# Design review of a minibinder against a YbjN domain-containing protein

The target was the YbjN domain-containing protein from Mycobacterium gordonae.

Target sequence: MTREDAVRLAQAALRAHGLPNSPGLNAQNYGGFDGWDGPVVFEYDPVRQMLTVLALCYRFRKPPRPGVIAGFQEEERRGTDTGGGAVEFRSDSGGLFLTRSYRHKTDPRRFVEETDELMRAARYWADEVLPNVADRVFGHDH

Starting binder sequence: SKEEYFNKIEKLLDEAEKSSDLKEAISLLRRAAIMLQRFFPDFGDGHEDAPEGFASISTLDEAKEKLSELKELLDKVRRQ

This is the structural model for those sequences.
Amino acid sequence: MTREDAVRLAQAALRAHGLPNSPGLNAQNYGGFDGWDGPVVFEYDPVRQMLTVLALCYRFRKPPRPGVIAGFQEEERRGTDTGGGAVEFRSDSGGLFLTRSYRHKTDPRRFVEETDELMRAARYWADEVLPNVADRVFGHDH
Amino acid sequence: SKEEYFNKIEKLLDEAEKSSDLKEAISLLRRAAIMLQRFFPDFGDGHEDAPEGFASISTLDEAKEKLSELKELLDKVRRQ
């Protein structure tokens, strides 16, 4: 999809979340909002012509111990609902996300619904999956 | 809802307070801390993220000290 297509999708999602006057993406091709179900980032890659939605589960301030990321990936393999997304850790931000990528023209209403599904799933992963993984990986610290 | 989220955190802290099992109390505190950290990115200090934290807690008295800290943070967030 073009940058203009990605801007329209980002604007539709931002408008649905109470930000009707947003440009959608900034000059660095990022957008986002912090909703009740957690922060969401829109990232446009002009080389791949791809919009990615990143719903934050947790932001690490230091590099996480390998067991947490592996445990998240294992839970994804077990089929826990990702809201149509995939588990992704971004080492540059320390963010553990559920991500969904869009390469083709997408209906704005469907995009907003899928963004909301991703956000709800990321909330569940933050509130339920992450603590259970942490207990499994670190529960022997005592 | 926001209120239901805060009520869930409070319930976790109440259960941790009542627990006589250190491992259970730490598990409940960790879960509450992960939920709270969304509102306070600087939660704890700069040394440990909530999923990996609580390694220094070795007694129920130490867990109760952490519990009190988390209750204060919850109250602060609810006043915003």

All structures here were computed models of the binder with its target, and all binding outcomes were predictions drawn from them, not measurements.

## The surface around target Leu130 and Pro131

Trial 1 introduced Ile34Val in the binder's second helix and was predicted to weaken binding. Isoleucine had rested against both Leu130 and Pro131 of the target, whereas valine, one carbon smaller, reached only Pro131. Binder Pro51 also lost contact with target Phe60. The shorter side chain probably left this nonpolar patch less well covered, and the starting design remained the running best.

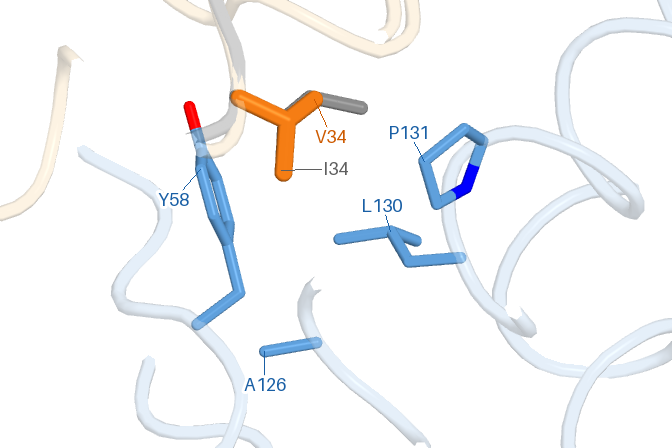
Ile34Val is shown with the old side chain in gray, the new one in orange, and target Tyr58, Ala126, Leu130 and Pro131 in blue. Dashes in these pictures mark polar contacts in a single prediction; the discussion ignores those that don't recur across predictions.

Trial 2 made Ile34Tyr at the same position, and predicted binding was far weaker. The variant could not be placed reliably on the target, so there were no new contacts to examine. A bulky aromatic ring may not have fitted where isoleucine met target Leu130 and Pro131. Together with the valine result, this suggested a narrow size tolerance, and Ile34 stayed.

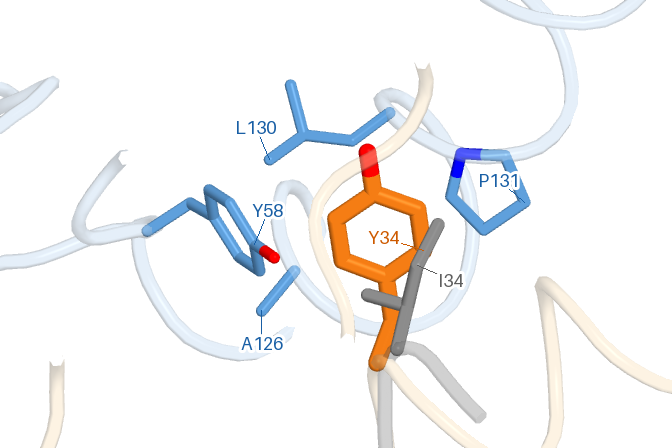
Ile34Tyr is shown with target Tyr58, Ala126, Leu130 and Pro131.

## The strand and loop from target Tyr58 to Lys62

In trial 3, Ala50Phe in the binder's third helix had a negative predicted effect and was dropped. The position kept its backbone hydrogen bond to target Tyr58, and the ring added contacts with target Tyr58, Leu130 and Ala134, while binder Pro51 reached target Phe138. However, binder Asp49 and Pro51 both lost target Phe60, and binder Lys23 lost target Gly139. Accommodating the ring may have displaced its neighbors at a cost greater than the gain.

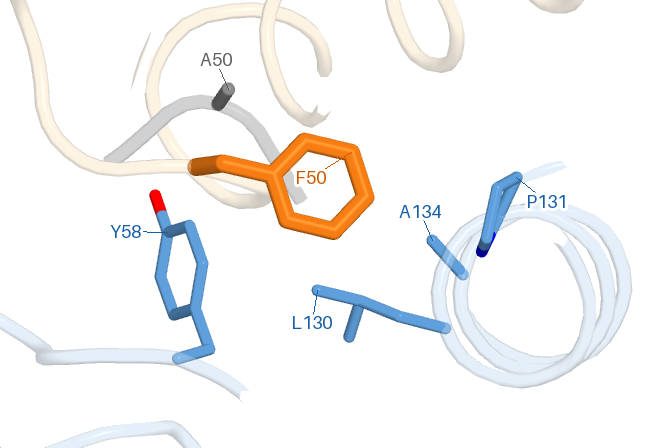
Ala50Phe is shown beside target Tyr58, Leu130, Pro131 and Ala134.

With Asp49Thr in the adjoining binder loop, trial 4 saw the modelled interface deteriorate. Aspartate had hydrogen-bonded to target Tyr58 and the backbone of Arg61 and Lys62, formed a salt bridge with Arg61, and lain against Tyr58, Phe60 and Arg61. Threonine offered only a hydrogen bond from its own backbone to Tyr58. Binder Glu52 also lost contact with target Arg65. New links from binder Gln37 to the target Arg59 backbone and from binder Pro51 to target Ala134 apparently could not replace the carboxylate, and Asp49 was retained.

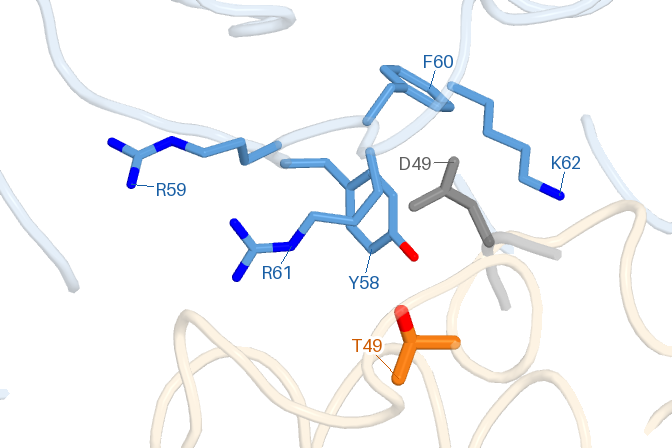
Asp49Thr is shown with target Tyr58, Arg59, Phe60, Arg61 and Lys62.

Trial 5 combined Arg31Phe/Asp49Met and was predicted to weaken binding greatly. No dependable model of the complex emerged. In the running best, Arg31 on the second helix formed a salt bridge with target Glu128, hydrogen-bonded to target Asn132 and the Asp127 backbone, and touched Pro131. Neither phenylalanine nor methionine could reproduce the charged interactions of the residue it replaced, which plausibly explained the loss. Their separate effects were unknown, and both were discarded.

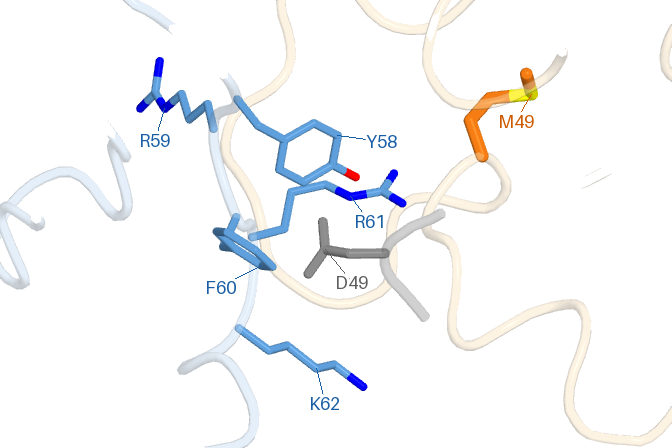
Asp49Met is shown with the variant overlaid on the earlier design's pose, beside target Tyr58 through Lys62.

## The edge near target Gly139 and His142

Trial 6 combined Lys23Glu/Gly53Ala and was predicted to strengthen binding. On the binder's second helix, Lys23 had leaned on target Gly139, while glutamate only grazed Gly139 and His142. Position 53, in the third helix, made no lasting target contact in either form. Binder Ala55 gained contact with target Phe138, and binder Glu52 lost its hold on target Arg65, including a hydrogen bond to its backbone.

These contacts did not clearly explain the gain. Alanine favors helices more than glycine does and may have steadied the third helix, but neither mutation was tested alone. Both were carried forward in the new running best.

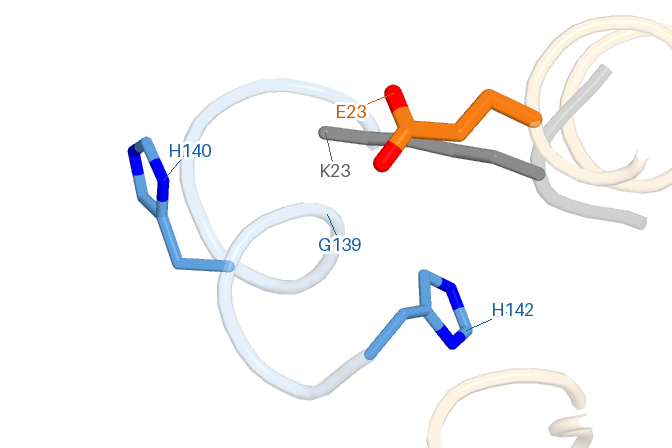
Lys23Glu is shown near target Gly139, His140 and His142.

## The loop around target Trp36

Trial 7 placed Phe39Lys at the end of the binder's second helix, and predicted binding was far stronger. Phe39 had touched target Trp36 in the starting design but had no persistent target contact in the running best. Lysine formed a salt bridge with target Asp34, hydrogen-bonded to the backbone of target Gly35 and Gly38, and lay against Trp36. Elsewhere, binder Arg38 gained a hydrogen bond to the target Gly38 backbone, binder Phe40 met Trp36, and binder Lys8 formed a salt bridge with target Asp127.

Lysine probably suited this loop because its hydrocarbon stem could lie along the tryptophan while its charged tip reached the carboxylate and backbone carbonyls. Phe39Lys joined Lys23Glu/Gly53Ala in the running best.

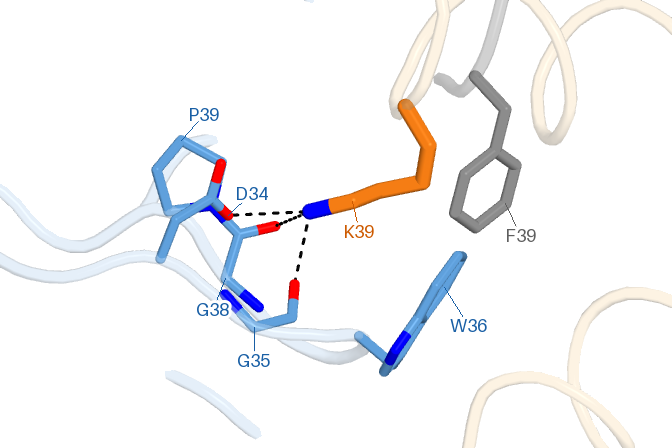
Phe39Lys is shown with target Asp34, Gly35, Trp36, Gly38 and Pro39.

## Around target Tyr58 and Arg61

In trial 8, Gln37Asn/Gly44Met left predicted binding about the same. Gln37, on the binder's second helix, had hydrogen-bonded to target Tyr58 and Arg61. The shorter asparagine kept the bond to Tyr58 and sat against that residue, but no longer reached Arg61. Methionine brushed Arg61 from a binder loop position that had previously made no regular contact. Small gains and losses may have cancelled, and neither mutation was kept.

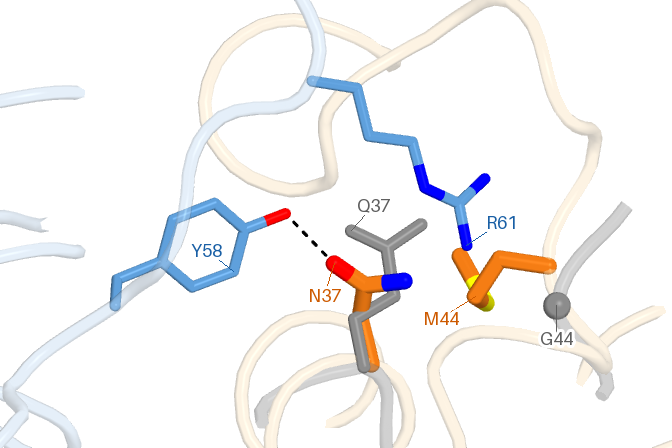
Gln37Asn/Gly44Met is shown with target Tyr58 and Arg61.

Trial 9 tested Gly44Met alone, and the predicted effect was neutral. Neither glycine nor methionine engaged the target consistently. This suggested that methionine had not been masking a sizeable penalty from Gln37Asn in the previous trial. The running best was unchanged.

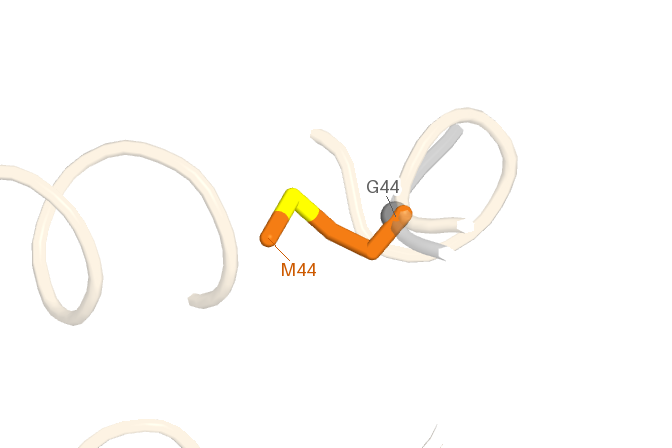
Gly44Met is shown with no target residue near enough to be drawn.

Predicted binding was weaker with Asp49Glu, the mutation in trial 10. Glutamate preserved the hydrogen bonds to target Tyr58 and the backbone of Arg61 and Lys62, and still touched Phe60 and Arg61. It lost the salt bridge with Arg61 and the close fit against Tyr58. Binder Met35 gained contact with target Asp127, and the backbone of binder His47 bonded to target Lys62, without making up the difference. Taken with the threonine result, this suggested that the site needed both the charge and the length of aspartate, which was kept.

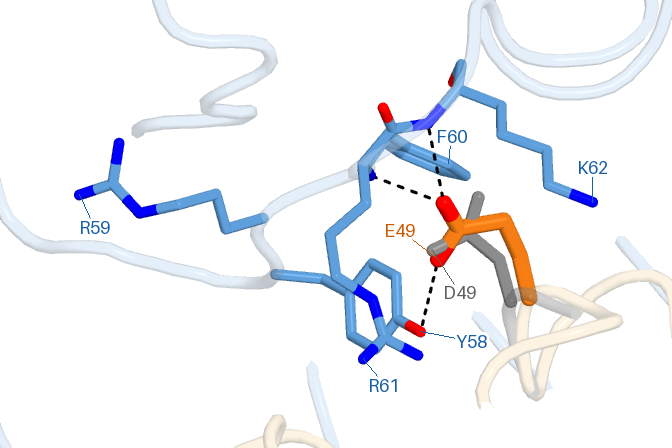
Asp49Glu is shown beside target Tyr58, Arg59, Phe60, Arg61 and Lys62.

## The binder's first helix at target Trp36

Trial 11 reversed a charge in the binder's first helix with Lys2Glu, and the modelled interface deteriorated. Both side chains rested on target Trp36, but binder Arg38 lost its hydrogen bond to the target Gly38 backbone. Binder Lys8 and Arg38 also no longer sat close to the like charge of target Arg123, a relief that brought no net gain. Lysine may have been the better partner for a target loop containing the acidic Asp34 and Asp37, although it formed no salt bridge there. Lys2 stayed.

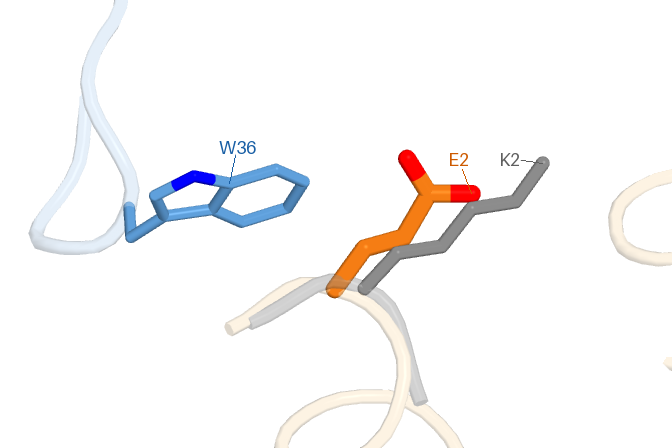
Lys2Glu is shown next to target Trp36.

## The binder's fourth helix

Lys64Arg, in trial 12, made no appreciable difference to predicted binding. This position in the binder's fourth helix had no sustained target contact with either side chain, and the exchange preserved the positive charge, so there was probably little for it to alter. It was not carried forward.

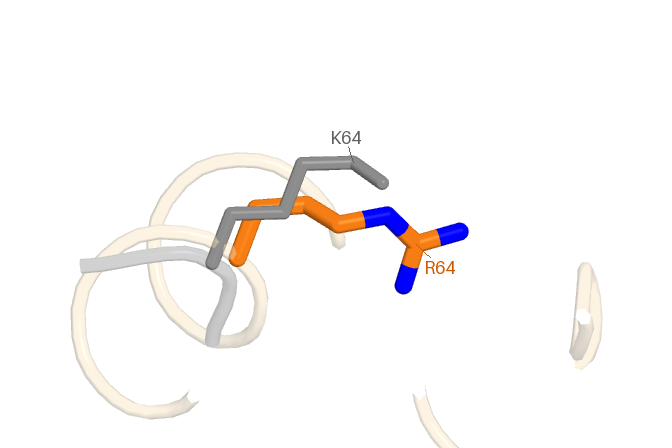
Lys64Arg is shown without target residues, none being close enough to draw.

Trial 13 made Leu73Ile in the same helix, and predicted binding held level. Neither isomer engaged the target. A salt bridge appeared elsewhere, between binder Glu4 and target Arg123, but brought no evident benefit, and the running best kept Leu73.

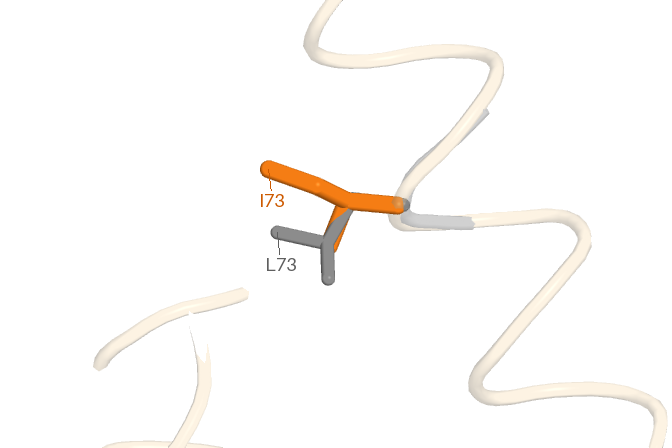
Leu73Ile is shown with no target residue within drawing range.

## Around target Phe138 and Arg65

In trial 14, the predicted effect of Ala55Ser was neutral. Alanine, in the loop after the binder's third helix, had touched target Phe138, whereas the more polar serine touched target Asp141. The exchange of these peripheral contacts appeared to be roughly even, and Ala55 remained.

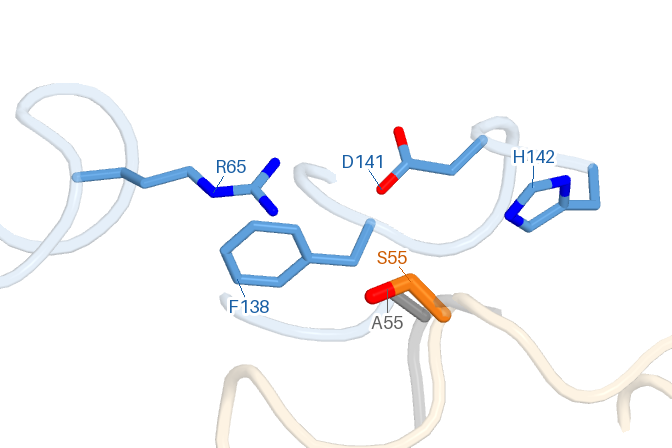
Ala55Ser is shown with target Arg65, Phe138, Asp141 and His142.

Trial 15 paired Lys2Ala/Glu52Asp, and the predicted effect was negative. Alanine at binder position 2 still met target Trp36. In the running best, Glu52 on the third helix lay against target Phe138 and had regained its hydrogen bond to the target Arg65 backbone. Aspartate kept both and added further contact with Arg65. The visible losses lay elsewhere, as binder Arg38 and Lys39 each gave up a hydrogen bond to the target Gly38 backbone. The resemblance to Lys2Glu hinted that removing Lys2 disturbed this region, but the two mutations were not separated, and neither was adopted.

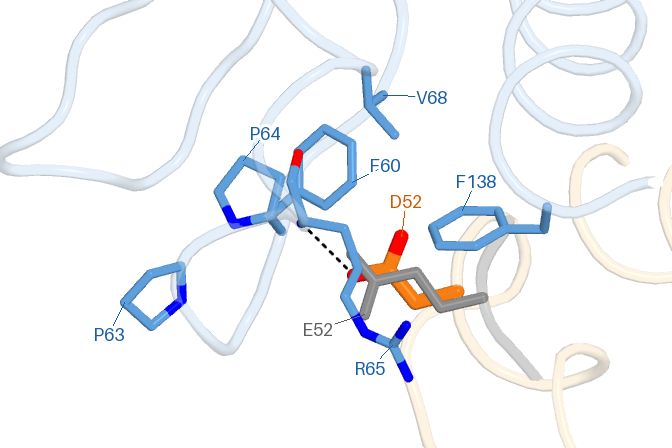
Glu52Asp is shown with target Phe60, Pro63, Pro64, Arg65, Val68 and Phe138.

## The target loops at Arg61 and Trp36

Trial 16 brought together Gly44Met/Leu73Ile, and the modelled interface neither improved nor deteriorated appreciably. Binder Met44 formed a backbone hydrogen bond to target Arg61 that glycine had lacked, while binder position 73 remained out of contact. Two individually neutral mutations thus stayed neutral in combination, and the running best stood.

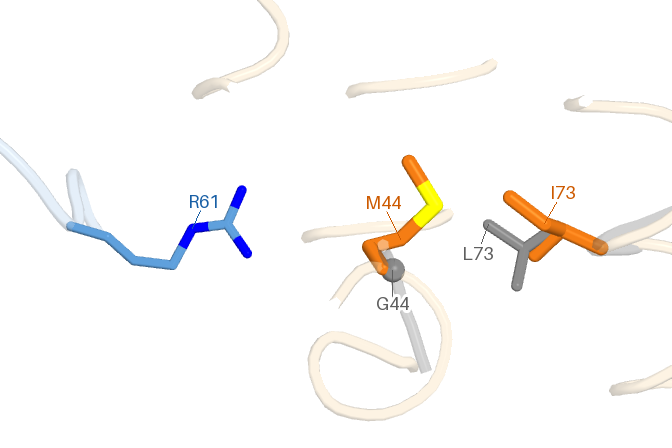
Gly44Met/Leu73Ile is shown with target Arg61.

Phe6Tyr, made in the binder's first helix in trial 17, was predicted to weaken binding. Phenylalanine had sat against target Trp36, which tyrosine only skimmed. Binder Arg38 and Lys39 again lost their hydrogen bonds to the target Gly38 backbone. The added hydroxyl may have shifted the ring and unsettled the fit around this loop, and Phe6 was retained.

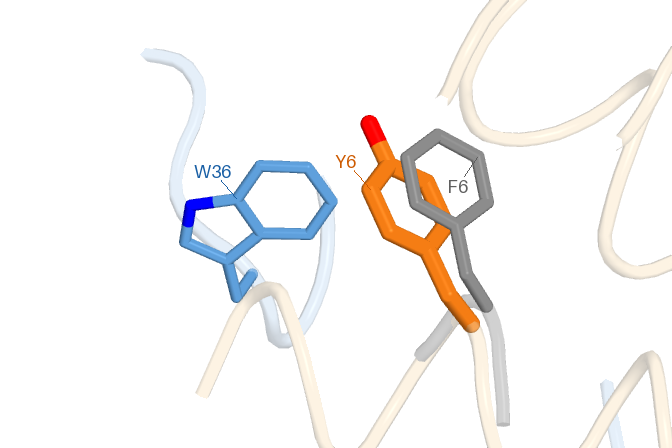
Phe6Tyr is shown beside target Trp36.

## The interface as a whole

The best design overall was the one reached in trial 7, carrying Lys23Glu/Phe39Lys/Gly53Ala. Its predicted binding was far stronger than that of the starting design, and its interface was modelled with confidence.

Final binder sequence: SKEEYFNKIEKLLDEAEKSSDLEEAISLLRRAAIMLQRKFPDFGDGHEDAPEAFASISTLDEAKEKLSELKELLDKVRRQ

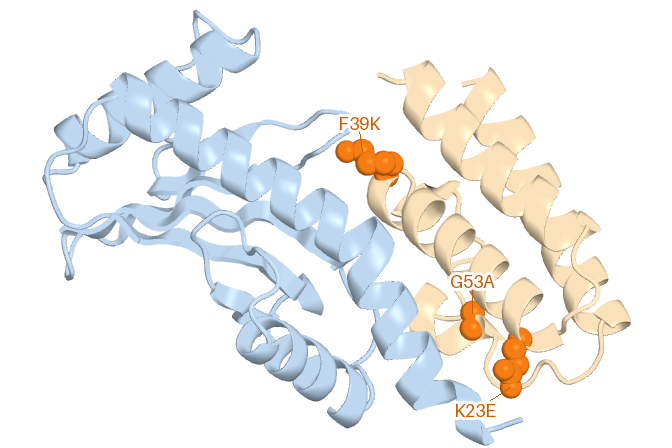
The whole final complex is shown with the target in pale blue, the binder in pale orange, and the side chains that differ from the start as orange spheres.

At the target loop from Asp34 to Gly38, the predictions favored lysine at binder position 39, which combined a salt bridge, hydrogen bonds to the backbone and contact with target Trp36. Binder Lys2, Tyr5, Phe6 and Phe40 also gathered around that tryptophan. The hydrogen bond from binder Arg38 to target Gly38 was a useful sign of this fit, since predicted binding was weaker whenever it was seen to break.

Along target Tyr58 to Lys62, the predictions favored aspartate at binder position 49, followed by the small Ala50 and by Pro51, which spanned target Tyr58, Phe60 and Leu130. Over target Leu130 and Pro131, they favored a medium-sized aliphatic residue, isoleucine, at binder position 34. Nearby, binder Arg30 and Arg31 paired with target Asp135 and Glu128 respectively, although neither arginine was tested alone.

The mutations tried at binder positions 37, 44, 55, 64 and 73 offered no predicted gain. The predictions argued against shrinking Ile34 or making it aromatic, putting a large ring at position 50, lengthening or neutralizing Asp49, reversing the charge of Lys2, and adding a hydroxyl to Phe6.